# A nanobody against cyanobacterial fasciclin: design review

A glutamine on a helix of the target offers a binder an amide side chain and an accessible backbone, both able to form hydrogen bonds. Beside it lie aliphatic side chains and a second helical stretch rich in threonine. The target is fasciclin from Cyanobacteriota, possibly a single domain of the protein, and the binder is a nanobody (VHH).

Target sequence: MPDIVDTAINAGSFNTLVTAITTAGLDTALKGSGPFTVFAPTDEAFSKLVSGTVESLLQDIPKLRQILEYHVVSGKVMAADVVKQNSVPTVEGSSLKIDASNGVKVNDATVVTPDVAADNGVIHAIDTVLIP

Starting nanobody: QVQLQESGGGLVQPGGSLRLSCAASGFSSSYLAQSWVRQAPGEGREWVSTIPRRNGRTYYADSVEGRFTIARDNVKNTLYLLMDSLKSDDTAVYYCARGDLDPDRRLLAYWGQGTQVTVSS

Predicted starting complex, target first:
Amino acid sequence: MPDIVDTAINAGSFNTLVTAITTAGLDTALKGSGPFTVFAPTDEAFSKLVSGTVESLLQDIPKLRQILEYHVVSGKVMAADVVKQNSVPTVEGSSLKIDASNGVKVNDATVVTPDVAADNGVIHAIDTVLIP
Amino acid sequence: QVQLQESGGGLVQPGGSLRLSCAASGFSSSYLAQSWVRQAPGEGREWVSTIPRRNGRTYYADSVEGRFTIARDNVKNTLYLLMDSLKSDDTAVYYCARGDLDPDRRLLAYWGQGTQVTVSS
């Protein structure tokens, strides 16, 4: 079974995310033993950002890394477990706010495809980029 | 067609130096960042260094900081990795990677074929 990074590559809808992870130097950590939970924005989610945002982040690697780490949670947290919590701490250090009253929302993002299995964790596809 | 071609790898003794090159051809002018990534035998890929196009600030993995230098020559469209104080742990295939914004505003990564660096005691 592929790890989180290879799973995201194989899915074909996370091209911007995978490229950003590589550029920021996070692919080494995410190919580790984990386990990790990644709230993965789709390419459509990135397209919702203000024009020029992705370009600017690639010029500021420390900030890009911070934003990407806000999408990563230590441990394997399945959607059924996410919905039991009011907040979830991230590797970045700040927490994500959980709203499960109507579907599953993480901050302002909706989980569109939960529980995508990977060898070293789980991916939850989201429709909006998480900003700390 | 786009192409990244690495060169400059080889066999070197511990403490030695190498300069890797990555020649780029066929790319549009919309690239955003260039990187070096390495892969040791039986290991996953490990990020080494990144240089963004616009500000030129360099970033390094902790394992290589102070020993490796990323540089670029915009006239030759070539990326370099200057490696000093090489250790056996630096033995790997070294790939250059380039993040480009395609016309559909997706950020895509392009990779070279790699060049082997072997540091043997």
């Amino acid at each position: 079974m592929p790890d989180i990074v290879d799973t995201a590559i194989n899915a074909g809808s996370f091209n911007t995310l995978v490229t950003a992870i590589t550029t920021a130097g996070l692919d080494t950590a995410l190919k580790g033993s984990g386990p990790f939970t990644v709230f993965a924005p789709t390419d459509e989610a990135f397209s919702k950002l203000v024009s020029g945002t992705v370009e600017s982040l690639l010029q500021d690697i420390p900030k890009l890394r911070q934003i990407l780490e806000y999408h990563v949670v230590s441990g394997k947290v399945m959607a059924a477990d996410v919905v039991k919590q009011n907040s979830v701490p991230t590797v970045e250090g700040s927490s994500l706010k959980i709203d499960a009253s109507n579907g599953v929302k993480v901050n302002d993002a909706t989980v569109v495809t939960p529980d995508v299995a990977a060898d070293n964790g789980v991916i939850h596809a989201i429709d909006t980029v998480l900003i700390p | 067609q786009v192409q990244l071609q690495e060169s400059g790898g080889g066999l070197v003794q511990p403490g030695g130096s190498l300069r890797l090159s990555c020649a780029a051809s066929g790319f549009s002018s919309s690239y955003l960042a260039q990187s070096w990534v390495r892969q040791a035998p039986g290991e996953g890929r490990e990020w080494v260094s990144t240089i963004p196009r616009r500000n030129g600030r360099t970033y390094y993995a902790d394992s290589v900081e102070g020993r490796f230098t990323i540089a670029r020559d915009n006239v030759k469209n070539t990326l370099y990795l200057l490696m000093d104080s090489l250790k056996s742990d630096d033995t790997a295939v070294y790939y250059c990677a380039r993040g480009d914004l395609d016309p559909d505003r997706r950020l895509l990564a392009y990779w070279g074929q790699g060049t082997q660096v072997t540091v043997s005691s």

All structures and binding effects here are computed, and none has been measured. Residues are numbered sequentially along each chain, without an antibody numbering scheme.

In the starting model, the binder's CDR1 and CDR2 loops gather around target Gln59 and its neighbours. CDR3 reaches from target Asn15, Thr16 and Thr19 across to Glu55 and Leu58, while the framework meets target Thr22, Gly25 and Thr28. Every mutation is in the binder and is made on the best design so far.

## 1. Leu32Ile/Leu108Ile

In CDR1, Leu32 rests against target Glu55 and Leu58, and its backbone hydrogen-bonds to Gln59. In CDR3, Leu108 touches target Asn15. With both changed to isoleucine, the nanobody is much less likely to bind, by the model, and the start is kept.

No reliable bound arrangement emerges. Branching closer to the backbone may fit poorly at either position.

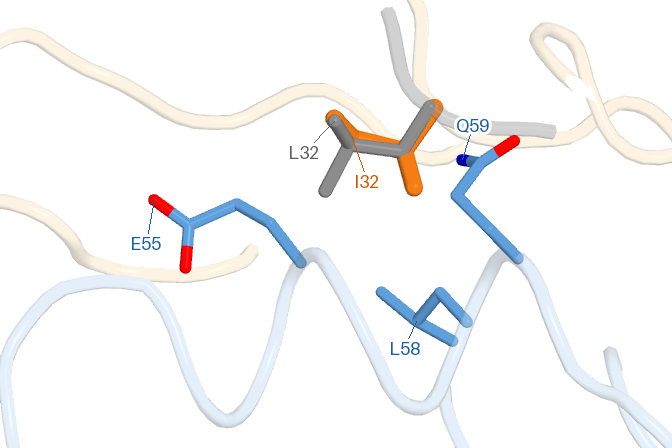
Leu32Ile beside target Glu55, Leu58 and Gln59, with the old side chain in gray, the new one in orange and target residues in blue. Throughout, dashed lines are the polar contacts of just the one model drawn; the text counts only contacts that most of the models share.

## 2. Asn55Ser/Arg106Gly

Asn55 in CDR2 hydrogen-bonds to the backbone of target Gln59, while Arg106 in CDR3 only grazes target Asn15, Thr16 and Asp43. The modelled interaction gets much stronger, and both mutations are carried forward.

Ser55 keeps that bond and adds one from its own backbone to target Gln59, while Gly106 just brushes target Thr16. Binder Pro52 gains contact with target Ile61, and binder Arg45 loses its backbone bond to target Thr28. Serine may let CDR2 settle closer, and glycine may relieve crowding in CDR3, but their contributions cannot be separated.

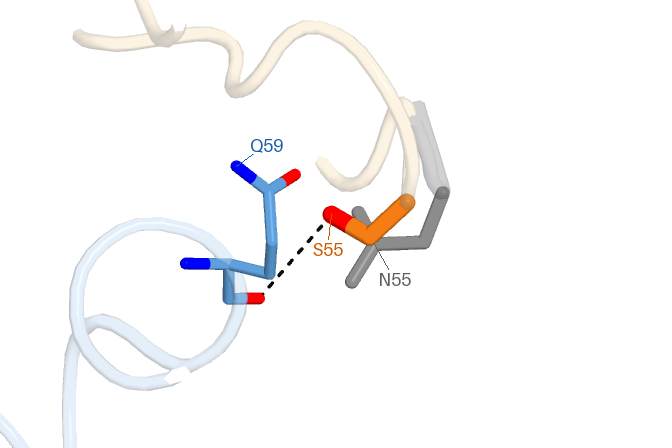
Asn55Ser next to target Gln59.

## 3. Thr50Ser/Leu107Pro

Thr50 in CDR2 bonds to the backbone of target Thr23 and touches Ile61. Leu107 in CDR3 lies against target Thr16, Thr19 and Leu58, with its backbone hydrogen-bonded to both threonines. The predicted effect is strongly negative, so the pair is dropped.

The model cannot place this binder with confidence. Proline lacks an amide hydrogen and restricts the backbone, which could disrupt the bonds to the threonines. Losing the methyl group of Thr50 may also matter.

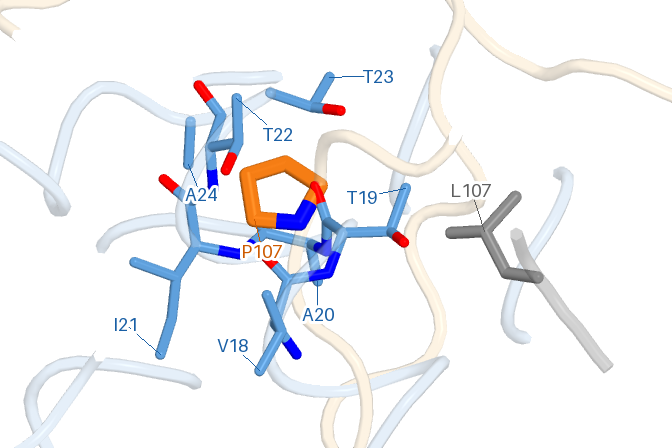
Leu107Pro laid onto the earlier design's pose, with target residues Val18 through Ala24.

## 4. Arg105Asn/Leu108Tyr

Both CDR3 residues face target Asn15, Arg105 now only marginally and Leu108 more closely. Replacing them is predicted to be very harmful, and design 2 remains the best design so far.

Asn105 and Tyr108 meet target Asn15 much as their predecessors do, so the contacts do not explain the loss.

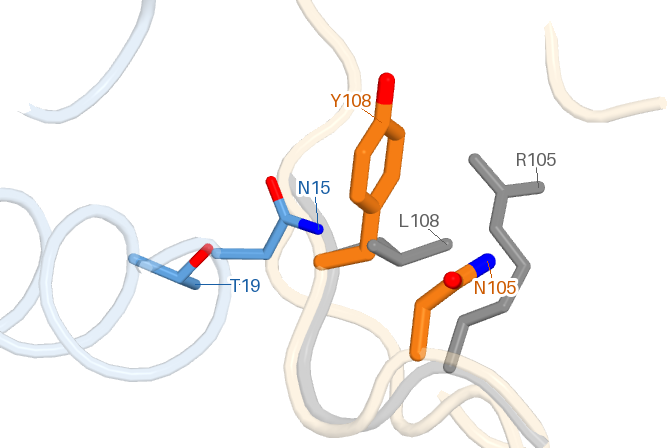
Arg105Asn/Leu108Tyr near target Asn15 and Thr19.

## 5. Gly99Ile

Gly99, at the start of CDR3, has no side chain and scarcely reaches target Thr19. Isoleucine here is predicted to be helpful and is retained.

Ile99 sits against target Thr19, and binder Leu107 extends its contacts to target Ala20 and Val54. In exchange, binder Ala109 loses its backbone bond and packing with target Thr19, and binder Trp47 loses its backbone bond to target Thr28. Better nonpolar filling probably outweighs those losses.

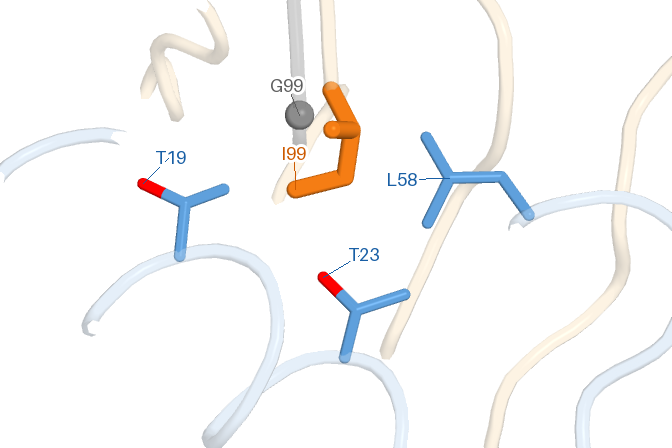
Gly99Ile with target Thr19, Thr23 and Leu58.

## 6. Leu101Met

Leu101 in CDR3 leans on target Glu55. With methionine, the modelled interaction gets stronger, making this the best design so far.

Met101 contacts target Val54 instead. Its flexible, unbranched chain plausibly reaches a nonpolar partner that suits it better than a charged glutamate.

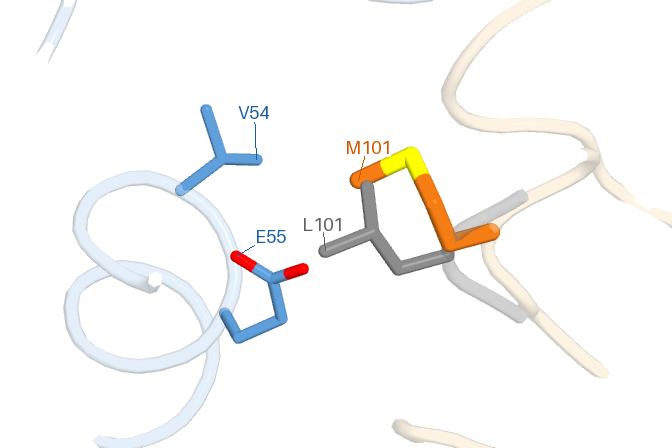
Leu101Met alongside target Val54 and Glu55.

## 7. Pro52Gln/Leu107Gln

Pro52 in CDR2 now lies against target Leu58 and Gln59. Leu107 occupies a patch formed by target Thr16, Thr19, Ala20, Val54 and Leu58. By the model, the double glutamine design is far less likely to bind, and it is set aside.

No dependable complex is predicted. Both mutations put a polar amide where a hydrocarbon was packed, and burying it without hydrogen-bond partners is likely to be costly.

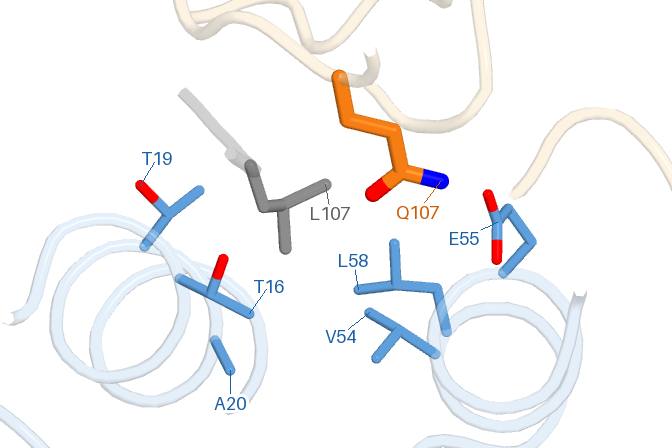
Leu107Gln superimposed on the earlier design's pose, among target Thr16, Thr19, Ala20, Val54, Glu55 and Leu58.

## 8. Ser55Lys/Leu107Asn

Ser55 touches and hydrogen-bonds to target Gln59, while Leu107 bridges the helices carrying target Thr19 and Leu58. These mutations have a large negative predicted effect, and neither is kept.

The binder's position becomes uncertain. Lysine may be too long for the close approach to target Gln59, and asparagine resembles leucine in outline but lacks its nonpolar surface. Either could be responsible.

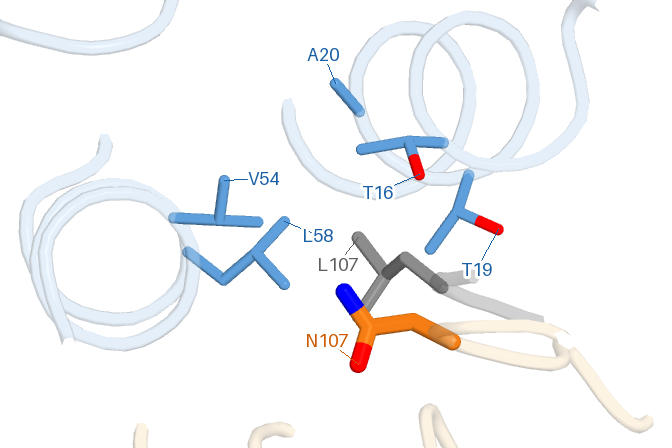
Leu107Asn amid target Thr16, Thr19, Ala20, Val54 and Leu58.

## 9. Thr50Ser/Leu108Tyr

Thr50 bonds to the backbone of target Thr23, and Leu108 contacts target Asn15. The modelled interaction gets much weaker, leaving design 6 in place.

Ser50 preserves the bond, but Tyr108 leaves target Asn15 and only skims Thr19. Binder Met101 picks up target Glu55. Leu108Tyr also appears in design 4, which suggests that the larger ring fits badly, although neither design tests it alone.

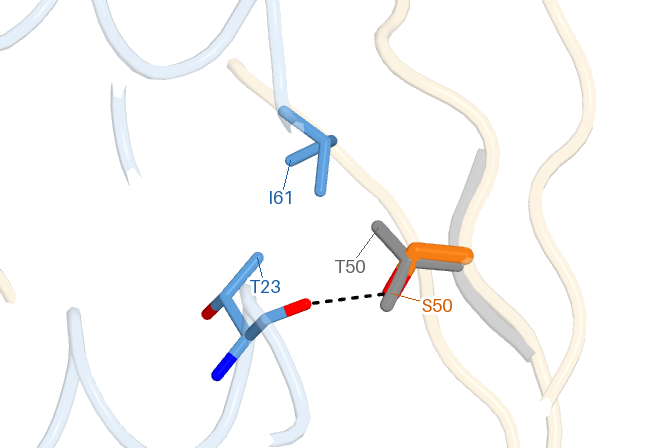
Thr50Ser with target Thr23 and Ile61.

## 10. Leu107Phe

Leu107, nestled among target Thr16, Thr19, Ala20, Val54 and Leu58, becomes an aromatic residue. This single mutation is predicted to be very harmful and is not adopted.

The model finds no convincing way to seat the binder. Hydrophobicity alone seems insufficient here, since a broad, rigid ring may not fit the space that leucine fills.

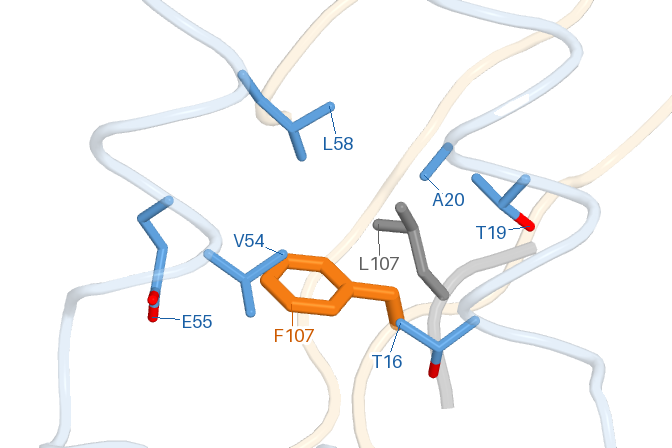
Leu107Phe facing target Thr16, Thr19, Ala20, Val54, Glu55 and Leu58.

## 11. Leu32Tyr/Arg54Asn

Leu32 and the CDR2 residue Arg54 both bond to target Gln59 through their backbones. Leu32 also touches target Glu55 and Leu58, while Arg54 lies along Gln59 itself. Binding becomes far less likely, by the model, and the pair is discarded.

There is no trustworthy complex to inspect. Tyrosine may crowd the target helix, but a cost from shortening Arg54 cannot be excluded.

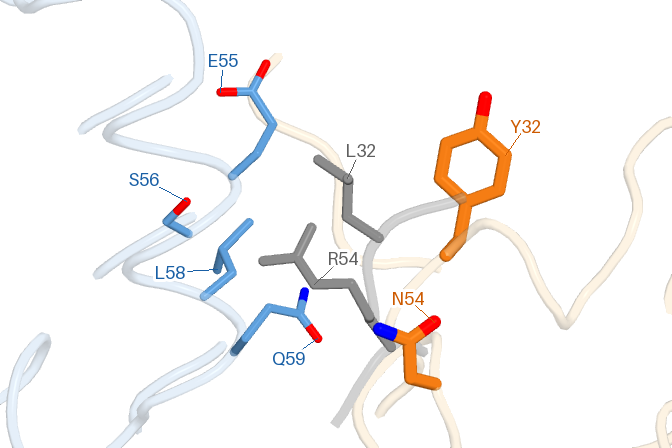
Leu32Tyr/Arg54Asn placed on the earlier design's pose, near target Glu55, Ser56, Leu58 and Gln59.

## 12. Ala33Gly/Arg54Tyr

Ala33 in CDR1 makes glancing contact with target Thr23, and Arg54 engages target Gln59. The predicted effect is negative, though milder than in design 11, and design 6 stays the best design so far.

Tyr54 maintains both the backbone bond and the packing with target Gln59. Gly33 has no steady partner, and binder Pro52 loses target Leu58. Glycine may loosen the support for CDR2, or tyrosine may shift the loop.

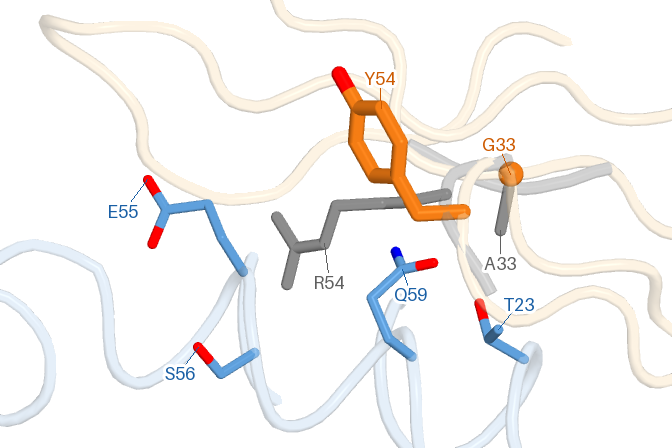
Ala33Gly/Arg54Tyr with target Thr23, Glu55, Ser56 and Gln59.

## 13. Pro52Leu

The ring of Pro52 rests on target Leu58 and Gln59. Leucine makes the modelled interaction much weaker, so proline stays.

Leu52 touches target Gln59 and Ile61, and binder Met101 gains target Glu55. However, binder Arg54 and Ser55 lose the bonds from their backbones to target Gln59, and binder Trp47 loses a bond to the backbone of target Thr23. The compact, rigid proline probably holds CDR2 in the shape these bonds require.

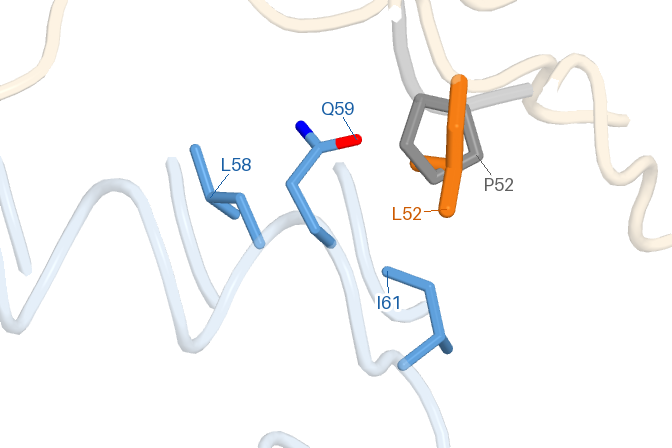
Pro52Leu beside target Leu58, Gln59 and Ile61.

## 14. Pro52Gly/Arg53Lys

Pro52 contacts target Leu58 and Gln59, whereas its CDR2 neighbour Arg53 hardly reaches Gln59. Together the mutations are predicted to be highly damaging, and both are left behind.

The model settles on no clear binding mode. Lysine preserves the charge at a peripheral position, so suspicion falls on glycine, which removes proline's ring and its rigidity. The pairing leaves this unproven.

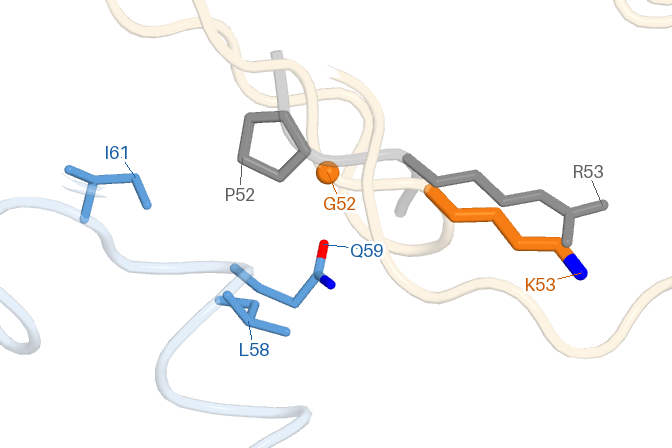
Pro52Gly/Arg53Lys near target Leu58, Gln59 and Ile61.

## 15. Leu107Gln

Leu107 links target Thr16, Thr19 and Ala20 with Val54 and Leu58, and here it changes to glutamine with Pro52 intact. The design is much less likely to bind, by the model, and is rejected.

Its placement on the target is unreliable. Leu107Gln is therefore enough to cause a loss like that of design 7, probably because the patch needs a nonpolar side chain of leucine's shape.

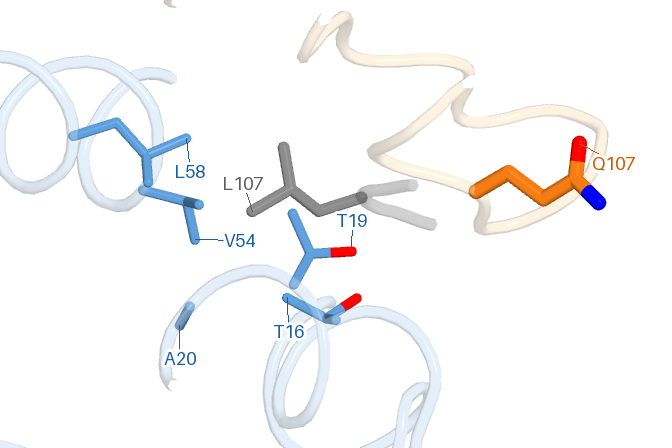
Leu107Gln with target Thr16, Thr19, Ala20, Val54 and Leu58.

## 16. Arg54Ile/Leu107Thr

Arg54 lies along target Gln59 and Leu107 sits between target Thr19 and Leu58; both become beta-branched residues. The predicted effect is sharply negative, and design 6 stands.

No well-defined complex results. Threonine is probably too short and polar to span the patch, and isoleucine may separately strain the CDR2 turn.

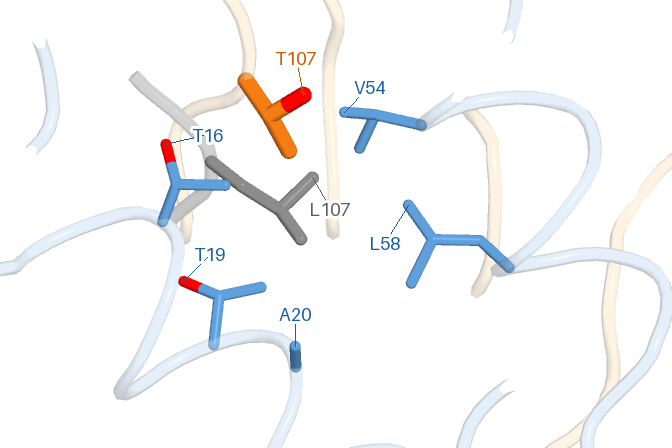
Leu107Thr among target Thr16, Thr19, Ala20, Val54 and Leu58.

## 17. Pro52Met

Methionine replaces the proline that meets target Leu58 and Gln59. The modelled interaction weakens greatly, and the mutation is not kept.

The model gives no secure position for the binder. As with the other replacements here, a likely cause is the loss of a small ring that both fits the surface and constrains the loop.

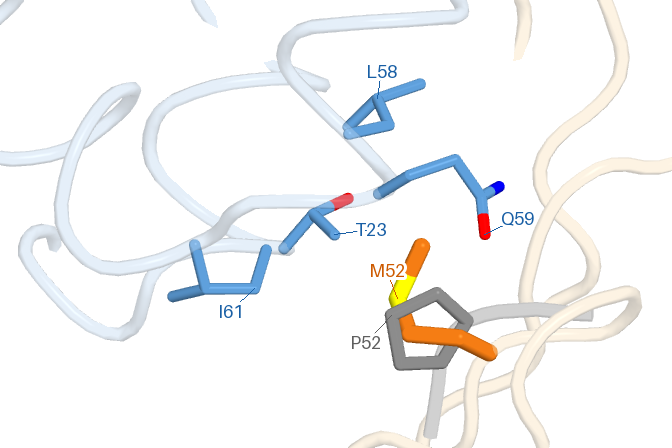
Pro52Met with target Thr23, Leu58, Gln59 and Ile61.

## The resulting nanobody

Design 6 is the best overall, carrying Asn55Ser/Gly99Ile/Leu101Met/Arg106Gly. By the model, it is much more likely to bind than the start, and its interface is predicted with confidence.

Final sequence: QVQLQESGGGLVQPGGSLRLSCAASGFSSSYLAQSWVRQAPGEGREWVSTIPRRSGRTYYADSVEGRFTIARDNVKNTLYLLMDSLKSDDTAVYYCARIDMDPDRGLLAYWGQGTQVTVSS

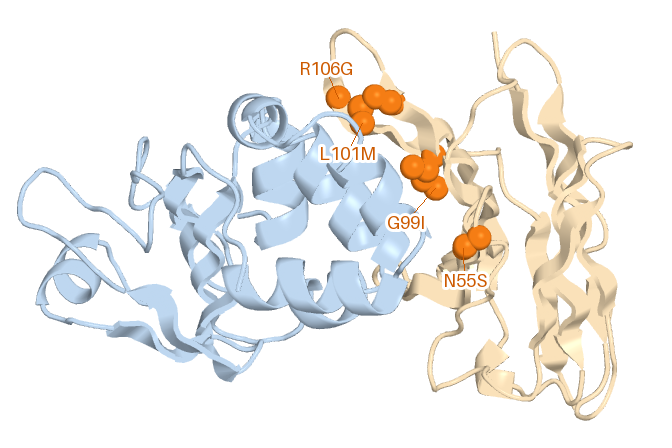
The whole final complex, with the target in pale blue, the binder in pale orange and side chains that differ from the start as orange spheres.

## What this target wants from a binder

In CDR3, the predictions favor well-fitted nonpolar side chains. Binder Leu107 spans the target helices while its backbone bonds to target Thr16 and Thr19. Phenylalanine or glutamine alone is predicted to be very harmful there, as is every pair that replaces it. Binder Ile99 against target Thr19 and binder Met101 against target Val54 each strengthen the modelled interaction.

Around target Gln59, the predictions favor keeping binder Pro52 and the hydrogen bonds from the backbones of binder Leu32, Arg54 and Ser55. The small residues Ser55 and Gly106 are favored as a pair. Binder Trp47 and Thr50 bond to the backbone of target Thr23, binder Tyr59 covers target Ile61 and Pro62, and binder Trp111 meets target Thr22, though none of these is tested alone.

The predictions argue against polar or aromatic residues at binder position 107 and against replacing Pro52. On the weaker evidence of paired mutations, they also favor leucine over isoleucine or tyrosine at binder positions 32 and 108.